Antibody Fv replacements against a bacterial 6-carboxy-5,6,7,8-tetrahydropterin synthase

The target is a bacterial 6-carboxy-5,6,7,8-tetrahydropterin synthase, and the binder is an antibody Fv. Residues are numbered sequentially along each chain shown, not by an antibody scheme.

Target sequence: MGVYEVIVSSRFSARHGVALPGGVMEEPHEHVWVITASFRADELDENGFVIDFTKVQKALNEIVAELEGNDLNKLLANQNGSATAECLAEYLAGKLSQRVGRDVYYVRVSEAPGCSAAFYPTGEGT

Starting design, the first template: VH: EVQLQQSGPELVKPGASVKISCKASGYNFTSGSINWMKQSPEKSLEWIGEIDAETGEITDNQKFKAKATLTVDKSSSTAYMQLKSLTSEDSAVYYCARGDLEYWGQGTSVTVSS VL: DIVLTQSPASLAVSLGQRATISCRASESVKGKSINFVQWYQQKPGQPPKVLIYAGSYLHSGVPARFSGSGSGTDFSLNIHPVEEDDIAMYFCQQSRKDPWTFGGGTKLEIK

In silico complex, binder last:
């Protein structure tokens, strides 16, 4: 049984630091963050879409624009722990789902080529 | 910094029309939508509708379809709501908010009195 | 329309204690895993300020003493410890189905 998937991406520049061994916070440093979001459906709508990815792309761009040029540690200070790619992925998944009125399948956050973290709101399996 | 600046208070007579403005700054206006809400003393907040700032496409609450007209002016990054055929039941504070309702304007008080 | 019923309508809590506000939806506001419920704080003469989105996620910059819980039709906003700055009206809101609707509000006071 097949599943359809729509994927959108966006990028922004922001600073962050993470906790080092011993509990010391790393000095904040600038990254270009690449965000990828996925929506899935078992069936297409009457127009042959999973979701209107133009609407989704607009929503994602709006959300990441709030992060652009900021210190993510300060912006996400109320989220327990450091401003890691994992924490950012979870934050964006909730925000994007709310904005478009439909669950994302995942959000993936990359701060460097070949390195990414993802959050899957359904949490199926480990 | 995202800001939504609404036009000032309105004191109007029954039967008149009023046009409330909502000027956006600090983000790309056409990348999102603007929502409008009504808050009256006797009722909670009510959602009036949403307008796409790029296309002008409207999704509205059927309750307000005949009362409120939503428009945008992309060149000035401003959304508008016109309320027509005003009655005392339209006296309220009206808010605009960006798409996911996380940034709200300061509100516009409309008072309809005879 | 989805009706959101908040309780209590008014709540008086001592400083440092826990305040709990309930929101019940007339039908589920849950997608596959995300609950499409937000919580807002409104101080007199000010617009609402979002506290919680998607049922339980804190909006950026909101103090961690605010928390949201619940699923499906039953949701709660918790404030612990309650501070003087928390005197306000609180609203839940659903974004699962059009028209978006709000709860009737809960007034929090310090006793």
């Amino acid at each position: 049984m097949g599943v359809y998937e729509v994927i959108v991406s966006s990028r922004f520049s922001a600073r962050h630091g993470v906790a080092l061994p011993g509990g010391v916070m790393e000095e904040p440093h600038e990254h270009v963050w690449v965000i990828t979001a996925s929506f899935r459906a078992d069936e297409l709508d009457e127009n042959g879409f999973v979701i209107d990815f133009t609407k989704v792309q607009k929503a994602l761009n709006e959300i990441v624009a709030e992060l652009e040029g900021n210190d993510l540690n300060k912006l996400l200070a109320n989220q327990n722990g450091s401003a890691t790619a994992e924490c950012l992925a979870e934050y964006l998944a909730g925000k994007l789902s709310q904005r478009v009125g439909r669950d994302v399948y995942y959000v993936r956050v990359s701060e460097a080529p070949g390195c990414s973290a993802a959050f899957y709101p359904t949490g199926e399996g480990t | 910094e995202v800001q939504l600046q609404q036009s000032g208070p309105e004191l109007v007579k029954p039967g008149a029309s009023v046009k409330i403005s909502c000027k956006a700054s600090g983000y790309n206006f056409t990348s999102g939508s603007i929502n409008w809400m009504k808050q009256s003393p006797e009722k909670s907040l009510e959602w009036i509708g949403e307008i796409d700032a790029e296309t002008g496409e409207i999704t509205d609450n059927q309750k307000f379809k005949a009362k409120a007209t939503l428009t945008v002016d992309k060149s000035s990054s401003t959304a508008y709501m016109q309320l027509k055929s005003l009655t005392s039941e339209d006296s309220a504070v009206y808010y605009c908010a960006r798409g996911d309702l996380e940034y709200w304007g300061q509100g516009t008080s409309v008072t309809v009195s005879s | 329309d989805i009706v959101l019923t908040q309780s209590p309508a008014s709540l008086a809590v001592s400083l440092g204690q826990r305040a709990t506000i309930s929101c019940r939806a007339s039908e589920s506001v849950k997608g596959k895993s995300i609950n499409f419920v937000q919580w807002y704080q409104q101080k007199p003469g000010q617009p609402p300020k979002v506290l919680i989105y998607a049922g339980s996620y804190l909006h950026s910059g909101v103090p961690a003493r605010f928390s949201g819980s619940g699923s499906g039709t039953d949701f709660s906003l918790n404030i612990h410890p309650v501070e003087e700055d928390d005197i306000a009206m609180y609203f839940c809101q659903q974004s699962r189905k059009d028209p978006w609707t709000f709860g009737g509000g809960t007034k929090l006071e310090i006793k």

The structures and outcomes here are all computed: each verdict comes from how a structure prediction model scores the interface, not from an assay, so whether any of these designs really binds is unknown.

The first mutant carries one heavy-chain replacement, S31D, in CDR-H1. Predicted affinity stays about the same, and the template is kept. Ser31 sits at the edge of the interface, only lightly touching target Lys58 and Glu62, and Asp31 does no more. Nearby, heavy-chain Glu54 gains a salt bridge with Lys58. The new negative charge probably has little net effect because it lies near one positive and one negative target residue.

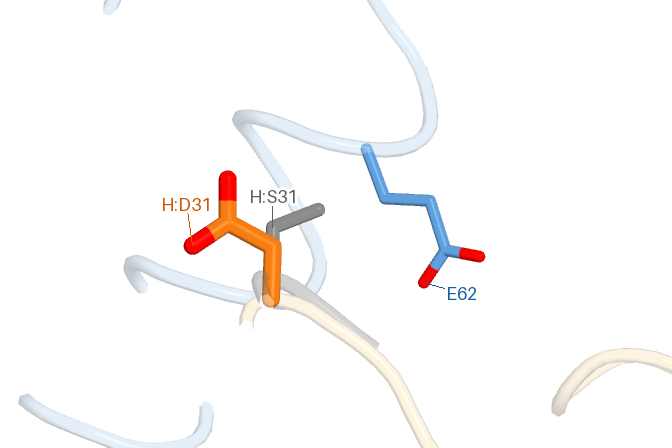
Heavy-chain S31D in close-up, with the old side chain in gray, the new one in orange and target Glu62 in blue. In every panel, a dashed line is a polar contact in that particular model; a bond that most other predictions lack is treated as absent in the text.

The next mutant has the light-chain replacement Y57K, in CDR-L2. It too leaves predicted affinity roughly unchanged, so the template stands. Tyr57 packs against target Glu90, whereas Lys57 forms a salt bridge with it. Elsewhere, light-chain Tyr53 loses its contacts with target Tyr91. A positive charge suits Glu90, but the gain may be offset by that loss.

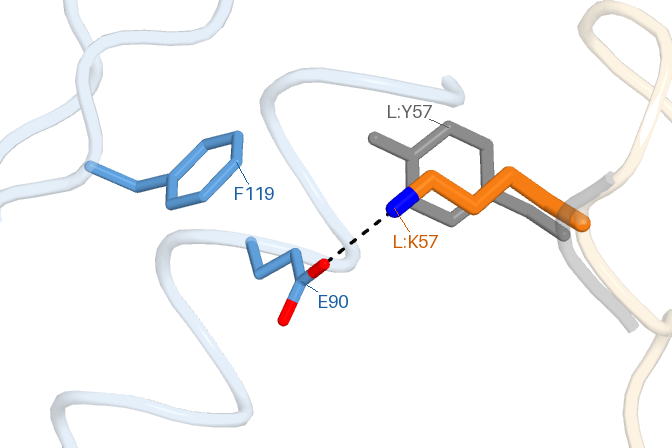
Light-chain Y57K, shown with target Glu90 and Phe119.

Heavy-chain E54K, in CDR-H2, is tried alone. Predicted affinity decreases, and the template is retained. Glu54 lies close to target Lys58, though it touches it only lightly. In the mutant, Lys54 is not placed reliably, so no contact can be read from it. The likely reason for the drop is charge: a lysine here faces another lysine, where the original glutamate could attract it.

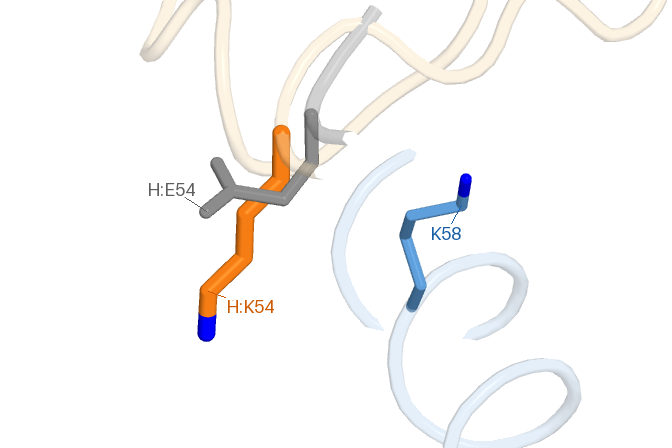
Heavy-chain E54K, shown with target Lys58.

Heavy-chain S33D, also a single replacement, lies in CDR-H1. Predicted affinity is about level with the template, which is not replaced. Ser33 makes a hydrogen bond to target Arg99. Asp33 loses it and only brushes Lys58 and Glu62, even though its charge is opposite to that of Arg99. The hydrogen bond from Ser33 therefore seems to contribute little on its own.

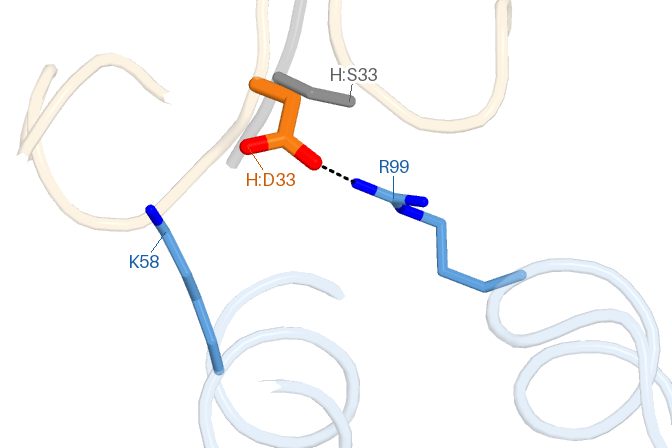
Heavy-chain S33D, shown with target Lys58 and Arg99.

Four replacements come together in the next mutant: heavy-chain T30L, G32K and E54D, and light-chain F36L. Predicted affinity decreases, and the template stays. The three heavy-chain residues make only light contacts, Thr30 and Glu54 with target Lys58 and Gly32 with Glu62. Light-chain Phe36, in CDR-L1, is more engaged, packing against Ser97, Gln98, Gly101 and Arg102. None of the four new side chains has a dependable position. Losing the aromatic ring may matter, but this mutant cannot separate its effect from the others.

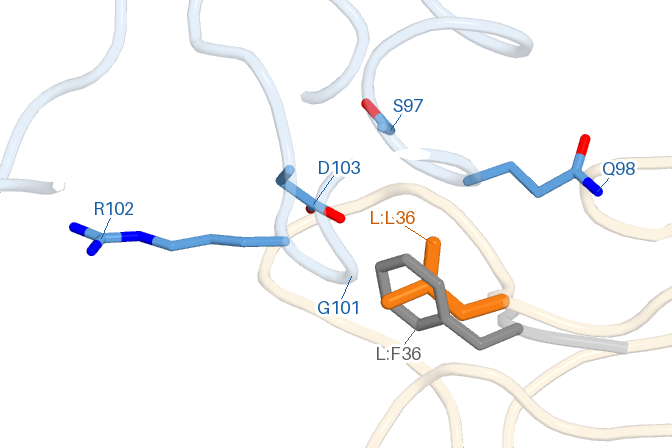
Light-chain F36L from this four-replacement mutant, shown with target Ser97, Gln98, Gly101, Arg102 and Asp103.

Light-chain F36D tests the same position alone. Predicted affinity falls sharply, and the template is unchanged. Phe36 spreads its ring over target Ser97, Gln98, Gly101 and Arg102, while Asp36 has no trustworthy placement. Aspartate is small and charged, so it probably cannot replace the broad packing surface of an aromatic ring.

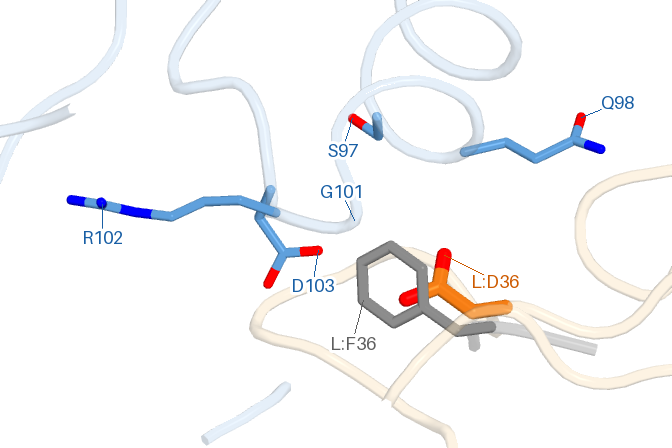
Light-chain F36D, shown with target Ser97, Gln98, Gly101, Arg102 and Asp103.

Light-chain L58I is a conservative replacement in CDR-L2. Predicted affinity is essentially unchanged, and the template remains. Leu58 packs against target Asn78, and its backbone hydrogen-bonds to Gln79. Ile58 loses both contacts and grazes Tyr91. On the heavy chain, Ser33 and Glu50 lose their contacts with Arg99, while Asp100 gains a salt bridge with it and Glu54 gains one with Lys58. The two side chains are similar in size and both are nonpolar, which may be why the exchange is tolerated; the contacts do not explain the wider rearrangement.

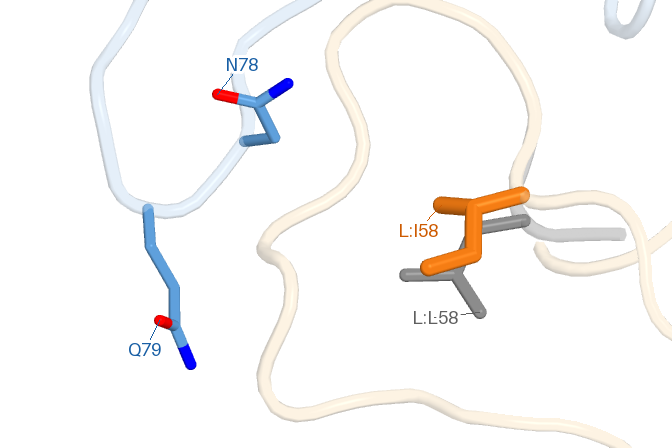
Light-chain L58I, shown with target Asn78 and Gln79.

Heavy-chain G99D places an acidic side chain in CDR-H3. Predicted affinity drops by a large margin, so the template is kept. Gly99, with no side chain beyond hydrogen, lightly touches target Glu62 and Arg99. The model gives Asp99 no reliable position. Its negative charge could attract Arg99, but it would also sit near the like-charged Glu62, and that repulsion is a plausible cause of the loss.

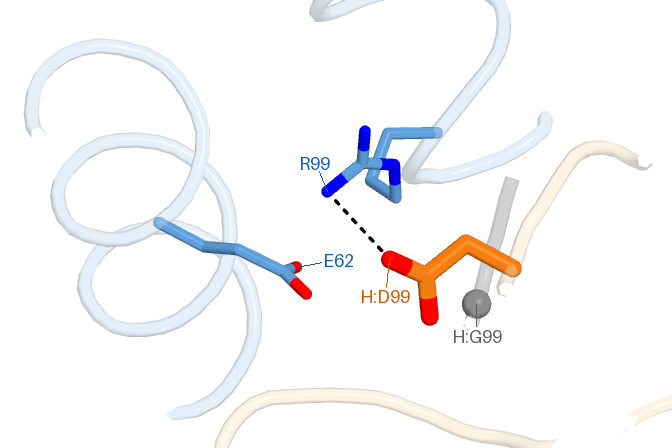
Heavy-chain G99D, shown with target Glu62 and Arg99.

Another four-part mutant combines heavy-chain E50A, D52E and D100K with light-chain L58V. Predicted affinity decreases greatly, and the template does not change. Glu50 and Asp52 form salt bridges with target Arg99 and Lys58, respectively. Asp100 packs against Arg99 but lies near the like-charged Glu66. Light-chain Leu58 packs against Asn78. None of the new side chains is placed with confidence. E50A removes a charge that pairs with Arg99, and D100K sets a positive charge beside it; either could contribute, but the mutant does not show which replacement matters.

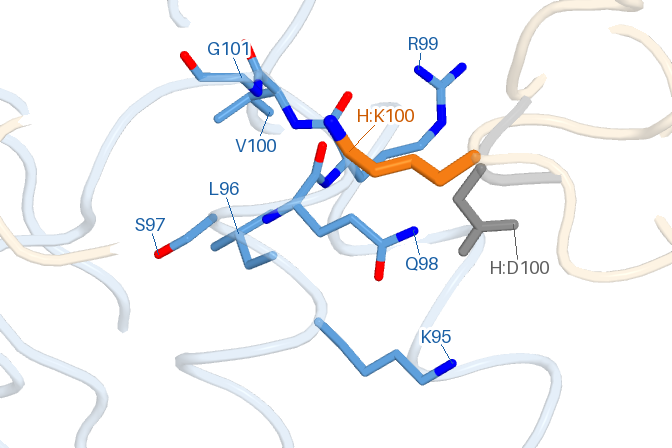
Heavy-chain D100K from this mutant, laid onto the earlier design's pose, with target Lys95 to Gly101 shown.

Two light-chain replacements, F36Y and Y53F, are made together. Predicted affinity increases, and this mutant becomes the new template. Tyr36 keeps the packing of Phe36 against target Ser97, Gln98, Gly101 and Arg102, and adds hydrogen bonds to Asp103 and to the backbone of Arg102 and Asp103. Phe53 gives up the hydrogen bond from Tyr53 to the backbone of Tyr91 but still packs against Tyr91, Gly94 and Lys95. The hydroxyl at position 36 is a reasonable source of the gain, though the pair is not separated.

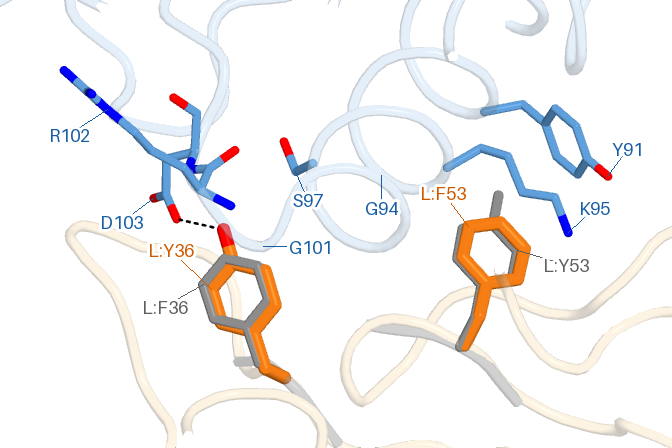
Light-chain F36Y and Y53F, shown with target Tyr91, Gly94, Lys95, Ser97, Gly101, Arg102 and Asp103.

On this template, the next mutant combines heavy-chain Y27H and Y103K with light-chain G31A and S33Y. Predicted affinity holds about steady, and the template is kept. Heavy-chain positions 27 and 103 make slight contacts at most, before and after, as does light-chain position 31. Light-chain Ser33 hydrogen-bonds to target Asp103 and to the backbone of Pro121; Tyr33 loses these side-chain bonds but keeps its backbone bond to Asp103 and packs against Pro121 and Thr122. Heavy-chain Arg98 also loses its salt bridge with Glu66. Gains and losses may balance, but the separate effects are unknown.

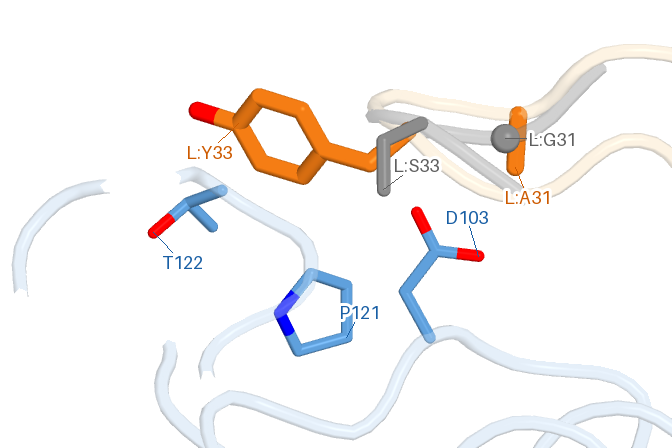
Light-chain S33Y and G31A, shown with target Asp103, Pro121 and Thr122.

Heavy-chain G99S returns to the CDR-H3 glycine. Predicted affinity increases, and the mutant becomes the template. Gly99 has no steady contact with the target here, whereas Ser99 packs against target Arg99. Serine is small and uncharged, so it can probably add contact without the repulsion from Glu62 that an aspartate would risk.

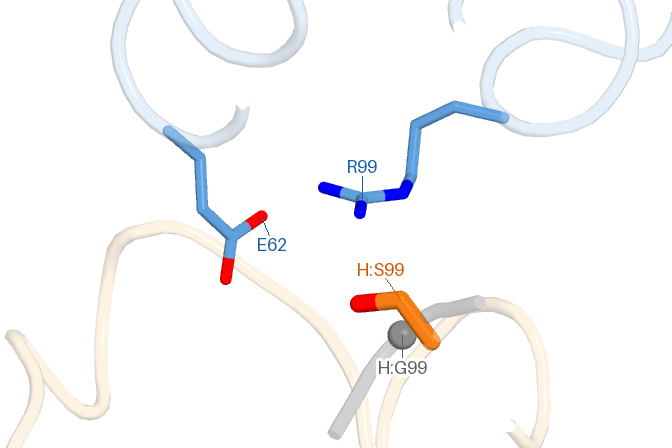
Heavy-chain G99S, shown with target Glu62 and Arg99.

Heavy-chain S31D is now repeated on the updated template. Predicted affinity is again about the same, and the template stays. Ser31 now hydrogen-bonds to target Glu62 and packs against it; Asp31 only skims Lys58, Asn61 and Glu62. Meanwhile, heavy-chain Arg98 and Tyr103 gain packing against Glu62 and Glu66. Aspartate is a poor partner for Glu62 because both are negative, but the gains nearby may compensate.

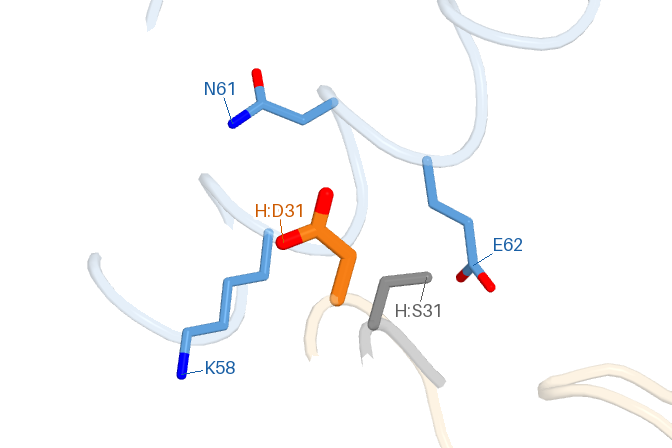
Heavy-chain S31D on the updated template, shown with target Lys58, Asn61 and Glu62.

The next mutant pairs heavy-chain E54A with light-chain F53Y. Predicted affinity decreases, and the template is retained. Glu54 forms a salt bridge with target Lys58, and Ala54 leaves only a faint contact. Tyr53 regains the hydrogen bond to the backbone of Tyr91 but loses packing against Gln98. Losing the charge at position 54 is a likely contributor, though F53Y may share in the effect.

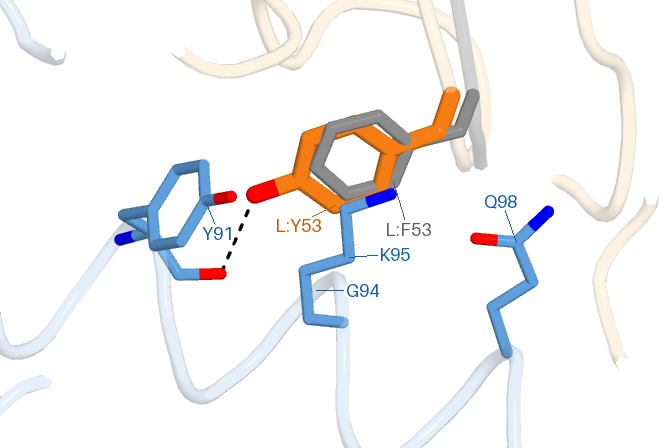
Light-chain F53Y, shown with target Tyr91, Gly94, Lys95 and Gln98.

Four replacements follow: heavy-chain S31D and E54D, and light-chain K32E and Y57L. Predicted affinity increases, and this mutant becomes the template. Asp31 packs against target Lys58 and Glu62, and Asp54 preserves the salt bridge with Lys58. Light-chain Glu32 keeps its backbone hydrogen bond to Asp103 and gains packing against Thr122, despite lying near the like-charged Asp103. Leu57 still packs against Glu90. Heavy-chain Glu57 also gains a salt bridge with Lys55. Added acidic contact with the lysines may help, but no single replacement can be credited.

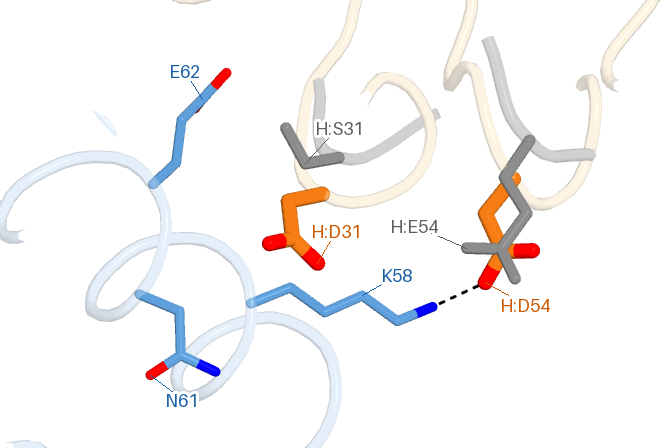
Heavy-chain S31D and E54D from this mutant, shown with target Lys58, Asn61 and Glu62.

Light-chain Y36G strips the side chain from position 36. Predicted affinity decreases, and the template stands. Tyr36 packs against target Ser97, Gln98, Gly101 and Arg102 and hydrogen-bonds to Arg102 and Asp103. Gly36 keeps no steady contact, most likely because it has neither ring nor hydroxyl.

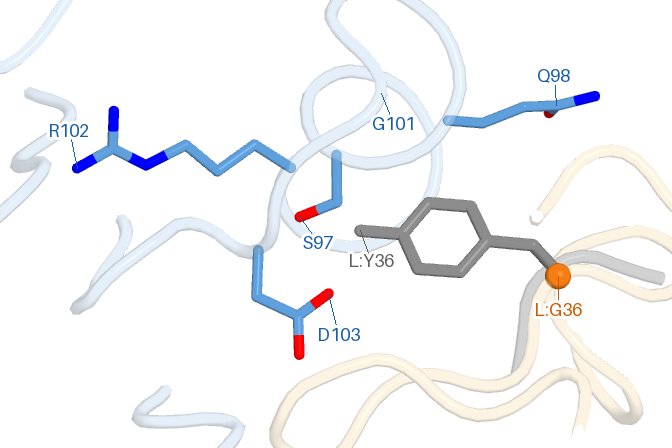
Light-chain Y36G, shown with target Ser97, Gln98, Gly101, Arg102 and Asp103.

The best design overall is therefore the mutant that joined heavy-chain S31D and E54D to light-chain K32E and Y57L, on top of the earlier gains. Its predicted affinity is far above that of the starting design, and its interface is modelled with confidence.

Final design: VH: EVQLQQSGPELVKPGASVKISCKASGYNFTDGSINWMKQSPEKSLEWIGEIDADTGEITDNQKFKAKATLTVDKSSSTAYMQLKSLTSEDSAVYYCARSDLEYWGQGTSVTVSS VL: DIVLTQSPASLAVSLGQRATISCRASESVKGESINYVQWYQQKPGQPPKVLIFAGSLLHSGVPARFSGSGSGTDFSLNIHPVEEDDIAMYFCQQSRKDPWTFGGGTKLEIK

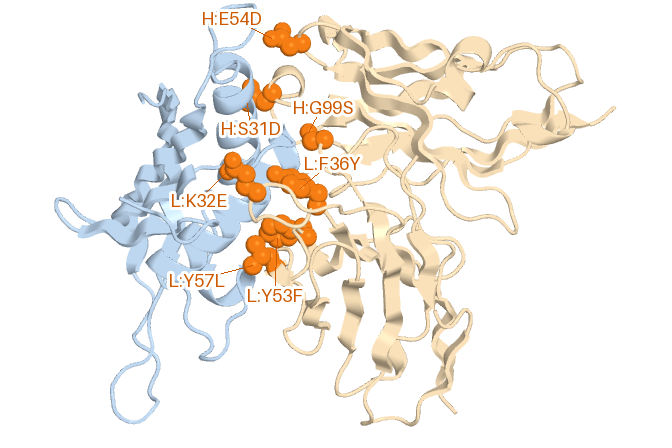
The whole final complex, with the target in pale blue, the binder in pale orange, and the side chains that differ from the start as orange spheres.

The predictions favor a binder that fits two kinds of surface on this target. Light-chain position 36 calls for an aromatic side chain, packed among Ser97, Gln98, Gly101 and Arg102. Tyrosine looks best, though its gain over phenylalanine came alongside Y53F; aspartate and glycine both cost affinity there. Heavy-chain position 54 favors an acidic side chain facing Lys58. Lysine is unfavorable, alanine appears only in a weaker pair, and aspartate appears in one weaker and one stronger combination.

Heavy-chain position 99 needs something small and uncharged: serine improves on glycine, while aspartate is strongly disfavored near Glu62. Other positions are more forgiving. Heavy-chain S31D is neutral alone on two templates, S33D is neutral too, and light-chain position 57 accepts tyrosine or lysine, with leucine present in the best design. What to avoid is a positive charge facing Lys58, a negative charge at heavy-chain position 99, and the loss of the aromatic ring at light-chain position 36.